Substitutions in an antibody Fv against a Bacillaceae group-specific protein

The target was a group-specific protein from Bacillaceae: MNTMKKIIKKLFFSDLEKFSQSLGYSTWNELMDNSFHIFIIPPDAEWFATQLPNKNWAVWNDEGQPPFEYKEFVKWAEAIRYLRDIFEKNGSPEENWEPEGFEQNDDCYSQEPDKNKRIED

The starting Fv, numbered sequentially along each chain, was: VH: EVQLVQSGAEVKKPGASVKVSCKASGYSFLIYKIHWVRQAPGQGLEWIGGIDPYDGETKYRRKFQGRVTMTADTSTSTVYMELSSLRSEDTAVYYCTRQYSQKLGSGLDYWGQGTLVTVSS VL: DVQVTQSPSSLSASVGDRVTITCRSSQSLDSRFLRLGFSWYLHKPGKAPQLLIYGGSKRYSGVPDRFSGSGSGTDFTLTISSLQPEDFATYYCLQQHKGLLTFGQGTKVEIK

All structures and binding effects here were predicted by computation, and none was measured in a lab.

The first candidate put VH Ser101Ala into the starting Fv, the initial template. This CDR-H3 serine hydrogen-bonded to target Glu46. The substitution yielded a far looser predicted binder, with no reliable pose. Alanine lacks a hydroxyl, so the loss of that bond was the likely cause.

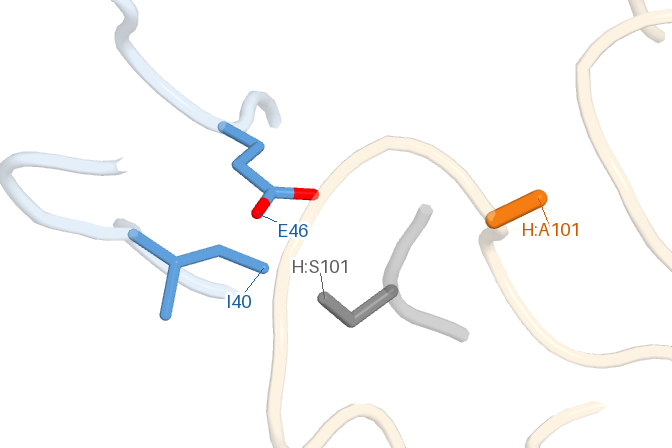
VH Ser101Ala is overlaid on the template's pose near target Ile40 and Glu46, with the old side chain gray, the new one orange and target residues blue. Throughout, dashed lines are the polar contacts of just the one model drawn; a bond that most other predictions lack is treated as absent in the text.

VH Tyr32Trp changed a CDR-H1 residue that only grazed target Asp62. With this substitution, predicted binding went sharply down. The complex was too uncertain to interpret, and so light a contact did not explain the size of the drop.

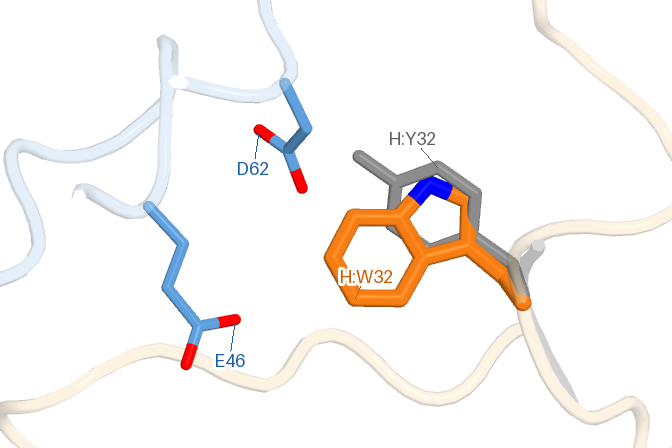
VH Tyr32Trp is overlaid on the template's pose near target Glu46 and Asp62.

VH Lys103Leu replaced a CDR-H3 lysine that hydrogen-bonded to the backbone of target Met32 and Ser35. It also lay against the target's Met32, His37 and Phe48 and formed a salt bridge with Glu100, despite the like charge of Arg118 nearby. This candidate was predicted to bind far less tightly than the template. Its placement was unclear, but leucine could offer only packing, which probably did not make up for the amine's polar bonds.

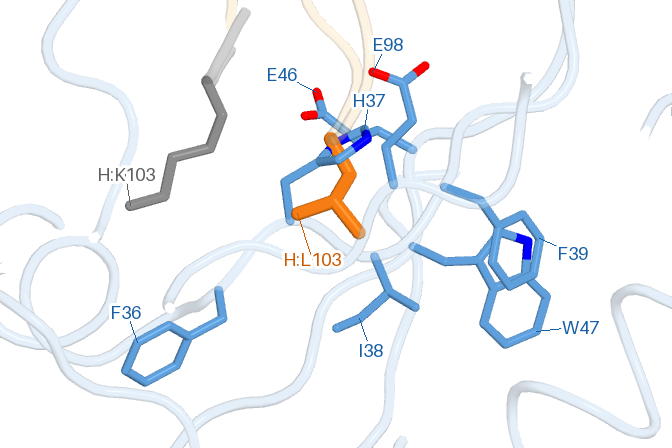
VH Lys103Leu is overlaid on the template's pose near target His37, Ile38 and Glu46.

VH Ser101Glu put an acid in place of the serine bonded to target Glu46. The modelling suggested that it strongly disfavored complex formation. No dependable pose emerged, though repulsion between the two carboxylates was plausible. Like alanine, glutamate also lacks the donor hydroxyl.

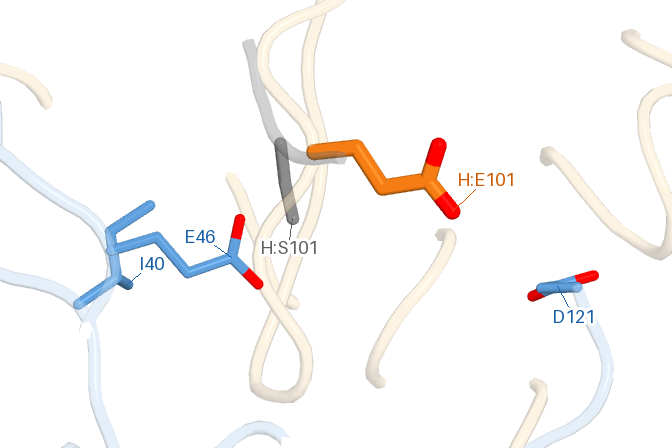
VH Ser101Glu is overlaid on the template's pose near target Ile40, Glu46 and Asp121.

VH Ile31Met altered a CDR-H1 residue that rested against target Leu16 and Trp28. Carrying it, the Fv was expected to bind far worse than the template. The new contacts were uncertain. Since methionine is also hydrophobic, isoleucine's compact, branched shape may have mattered.

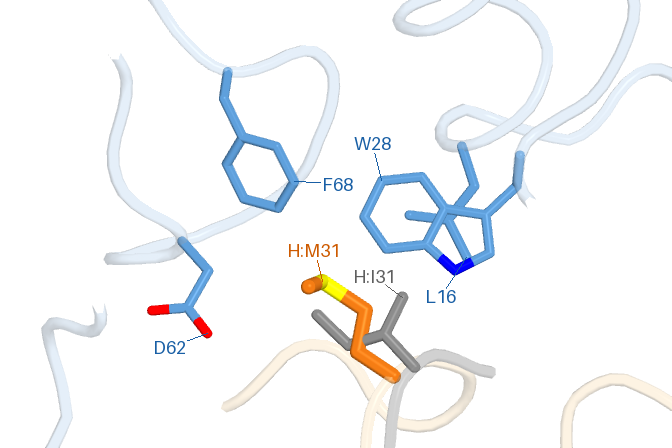
VH Ile31Met is shown with target Leu16, Trp28, Asp62 and Phe68.

VH Ile31Asp brought a charge to that same contact with target Leu16 and Trp28. Its affinity was estimated to be far lower than the template's. The Fv could not be placed with confidence, but burying a carboxylate against nonpolar side chains would probably be costly.

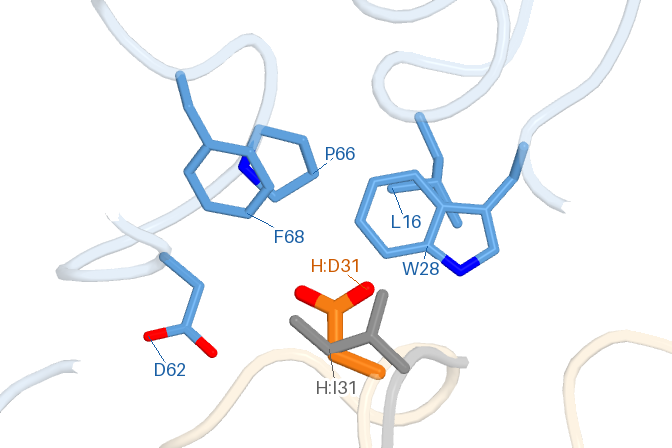
VH Ile31Asp is overlaid on the template's pose near target Leu16, Trp28 and Asp62.

VH Tyr54Trp enlarged a CDR-H2 residue that touched target Leu16, Glu17, Trp28 and Asn29 and hydrogen-bonded to Glu17. It yielded a much looser binder in the predictions, without a trustworthy pose. Tryptophan is aromatic too, but presumably could not match tyrosine's fit and hydrogen-bond geometry.

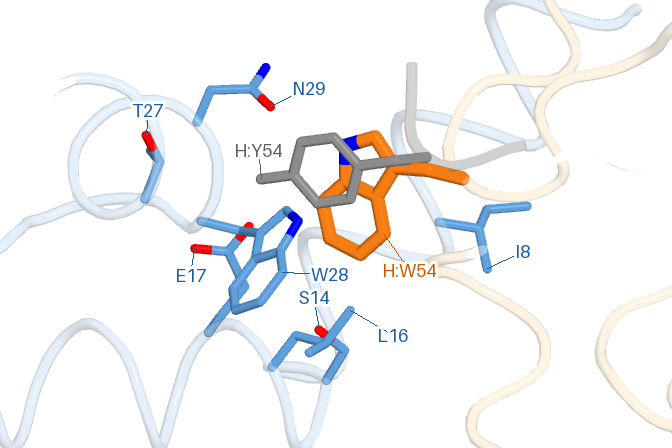
VH Tyr54Trp is shown with target Leu16, Glu17, Trp28 and Asn29.

VH Tyr54Gln swapped the same tyrosine for a flexible amide. When it did, computed binding went steeply down. The contacts were unresolved, but taken with the tryptophan result, this suggested that the site needed both a ring and a well-placed hydroxyl.

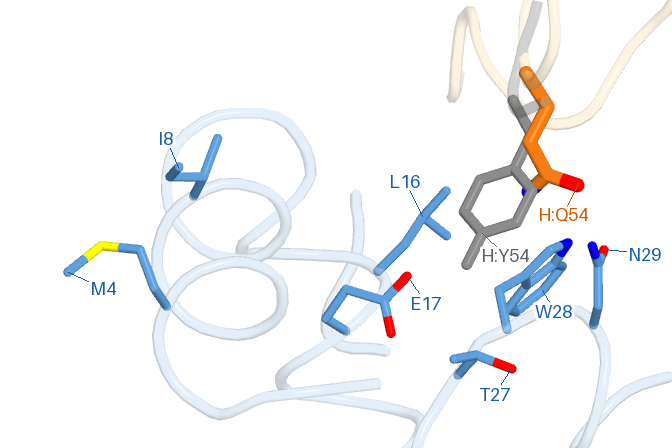
VH Tyr54Gln is shown with target Leu16, Glu17, Trp28 and Asn29.

VH Lys103Trp put an indole where lysine had paired with target Glu100 and bonded to the target backbone. The candidate was modelled as binding much less tightly than the template. Its pose was doubtful, though as with leucine, hydrophobic bulk seemed a poor exchange for the charged amine.

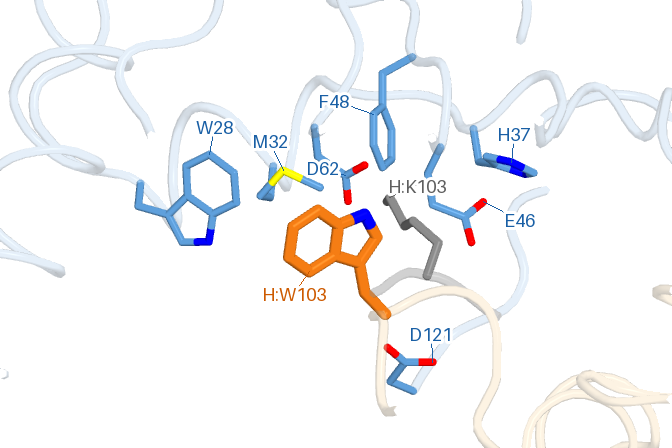
VH Lys103Trp is shown with target Trp28, Met32, His37 and Phe48.

VL Lys58Asn shortened a CDR-L2 residue that lay along target Glu95 and Asn96 and formed a salt bridge with target Glu98. It was predicted to weigh heavily against complex formation. No clear binding mode emerged. Short, neutral asparagine probably gave up both reach and attraction to this acidic patch.

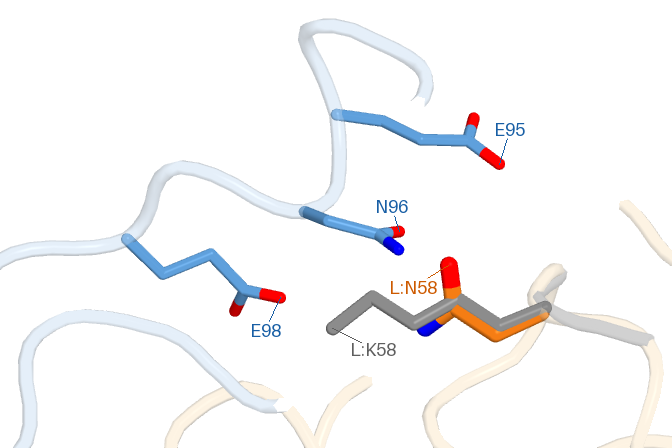
VL Lys58Asn is overlaid on the template's pose near target Glu95, Asn96 and Glu98.

VH Leu104His changed the CDR-H3 residue resting on target His37. With histidine there, the Fv was computed to bind far worse than the template. The geometry was uncertain, but a rigid, polar ring may have been unable to reproduce leucine's packing.

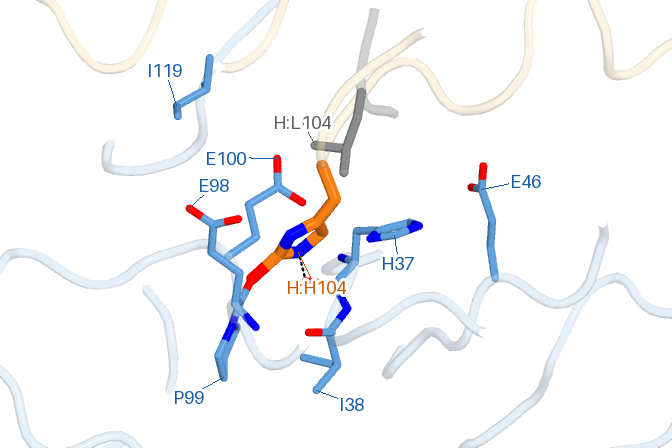
VH Leu104His is shown with target His37, Glu100 and Ile119.

VH Ile31Trp placed a large aromatic where isoleucine met target Leu16 and Trp28. Its estimated affinity fell far below the template's, and no convincing pose was found. Alongside methionine and aspartate, it pointed to a site selective for shape as well as hydrophobicity.

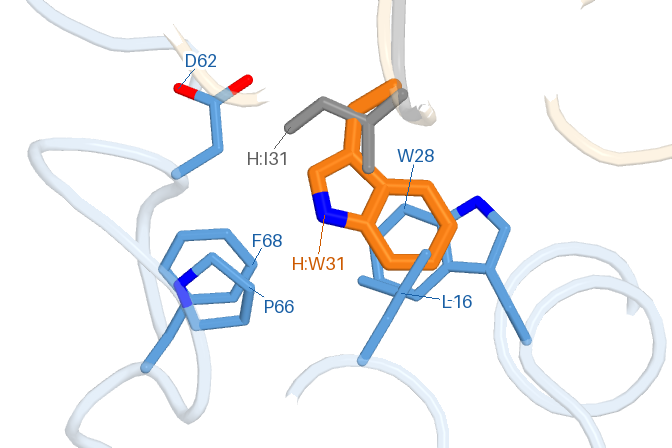
VH Ile31Trp is overlaid on the template's pose near target Leu16, Trp28 and Phe68.

VL Phe33Glu replaced a CDR-L1 ring that leaned on target Ile119. Applied to the still unchanged starting Fv, it yielded a far tighter predicted binder, which became the template. Glutamate kept the contact with Ile119, and neighboring VL Arg32 gained a salt bridge to target Glu98. The benefit may therefore have been partly indirect, through how the loop sat. An acid might also have suited nearby target Arg118, although no salt bridge to it was seen.

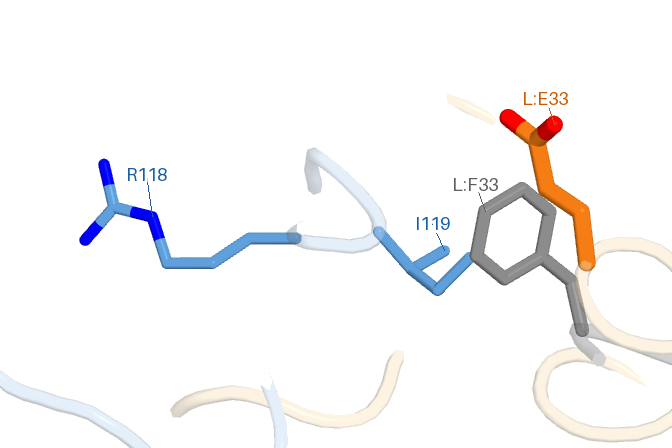
VL Phe33Glu is shown with target Arg118 and Ile119.

VH Lys33Gln, made on this new template, neutralized a CDR-H1 lysine that formed a salt bridge with target Asp121. Predicted binding went down a long way, and lysine stayed. The pose was unreliable, but losing the charge pair was the simplest explanation.

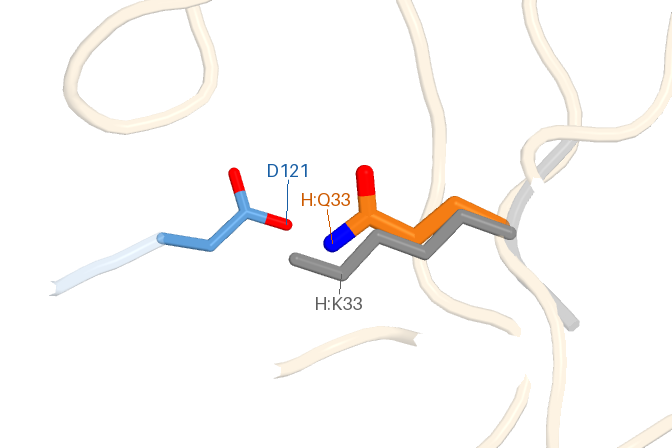
VH Lys33Gln is overlaid on the template's pose near target Asp121.

VH Lys103Phe returned to the CDR-H3 lysine. In this template it bonded to the backbone of target Met32 and Ser35 and touched the target's Ser35, His37 and Phe48, still close to Arg118. The candidate was expected to bind far less tightly and was set aside. Its contacts could not be assigned. The salt bridge to target Glu100 was absent from this template's model, so the backbone hydrogen bonds looked like the loss shared by all three replacements.

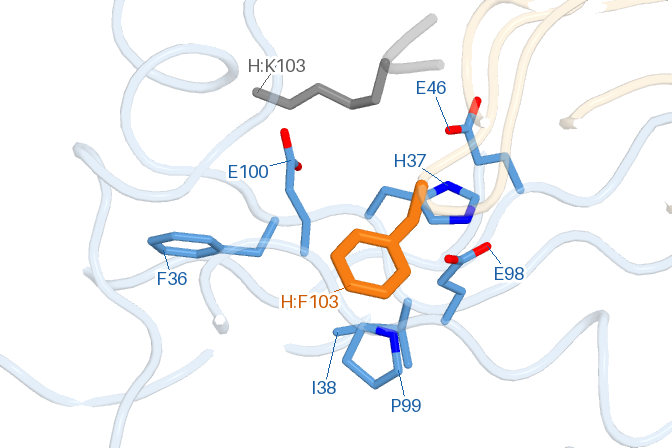
VH Lys103Phe is overlaid on the template's pose near target His37, Glu46 and Glu100.

VH Ser106Leu changed a CDR-H3 serine that had no consistent contact with the target. By the predictions, it favored complex formation, and it joined VL Phe33Glu in the template. Leucine only brushed target Ile40, while VH Leu104 gained packing against target Glu100. So faint a direct contact hardly explained the gain, and the larger side chain may instead have helped position the loop.

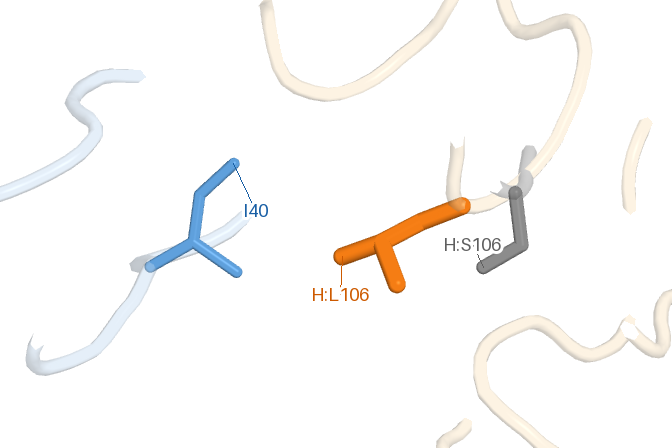
VH Ser106Leu is shown with target Ile40.

VH Gln102Ile replaced a CDR-H3 glutamine that sat against target Met32 and Phe48 and hydrogen-bonded to target Asp62, with a backbone hydrogen bond to target Glu46. Carrying isoleucine, the Fv was predicted to bind better than the template, and the substitution was kept. Isoleucine retained the packing and the backbone bond, gave up the bond to Asp62 and reached target Trp28. Elsewhere, VH Tyr100 gained contact with target Pro43, and VH Ile31 lost contact with target Asp62. Fuller packing in this hydrophobic patch probably outweighed the lost hydrogen bond.

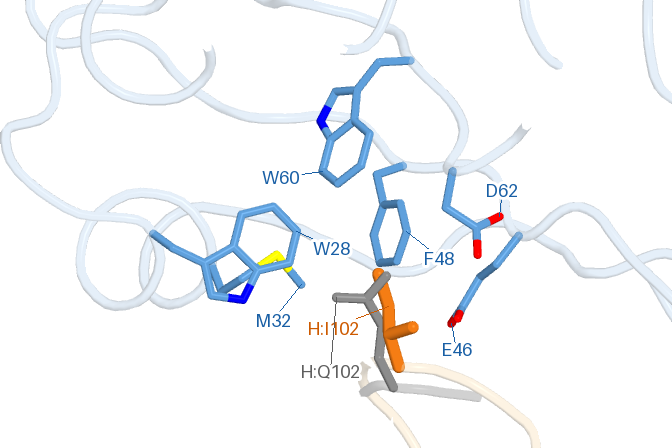
VH Gln102Ile is shown with target Trp28, Met32, Glu46, Phe48 and Asp62.

The best design overall combined VL Phe33Glu, VH Ser106Leu and VH Gln102Ile. Its interface was modelled with confidence, and it was predicted to bind far better than the starting Fv.

Its sequence was: VH: EVQLVQSGAEVKKPGASVKVSCKASGYSFLIYKIHWVRQAPGQGLEWIGGIDPYDGETKYRRKFQGRVTMTADTSTSTVYMELSSLRSEDTAVYYCTRQYSIKLGLGLDYWGQGTLVTVSS VL: DVQVTQSPSSLSASVGDRVTITCRSSQSLDSRELRLGFSWYLHKPGKAPQLLIYGGSKRYSGVPDRFSGSGSGTDFTLTISSLQPEDFATYYCLQQHKGLLTFGQGTKVEIK

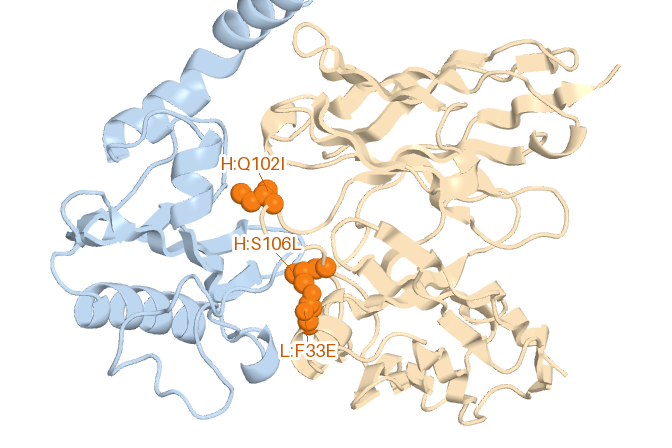
The whole final complex is shown with the target pale blue, the binder pale orange and the side chains that differ from the start as orange spheres.

For this target, the predictions favored a CDR-H3 that mixed precise polar bonds with aliphatic packing. That meant a hydroxyl at VH 101 for target Glu46, isoleucine at VH 102 against target Trp28, Met32 and Phe48, lysine at VH 103 near target Glu100, and leucines at VH 104 and 106. Around target Leu16 and Trp28, they preferred the compact VH Ile31 and the ring of VH Tyr54, which also bonded to target Glu17. Tyrosine was favored at VH 32 as well, where it bonded to target Asp62 in the final model.

The predictions also favored positive charges facing the target's acids, with VH Lys33 opposite Asp121 and VL Lys58 opposite Glu98. VL Arg32 joined the latter pairing but was never varied, and beside it glutamate was preferred to phenylalanine at VL 33. The changes to avoid, on this computed evidence, were neutralizing those three lysines, removing the hydroxyl at VH 101, putting polar residues at VH 31 or 104, and assuming that a similar or larger hydrophobic side chain would fit at VH 31, 32 or 54.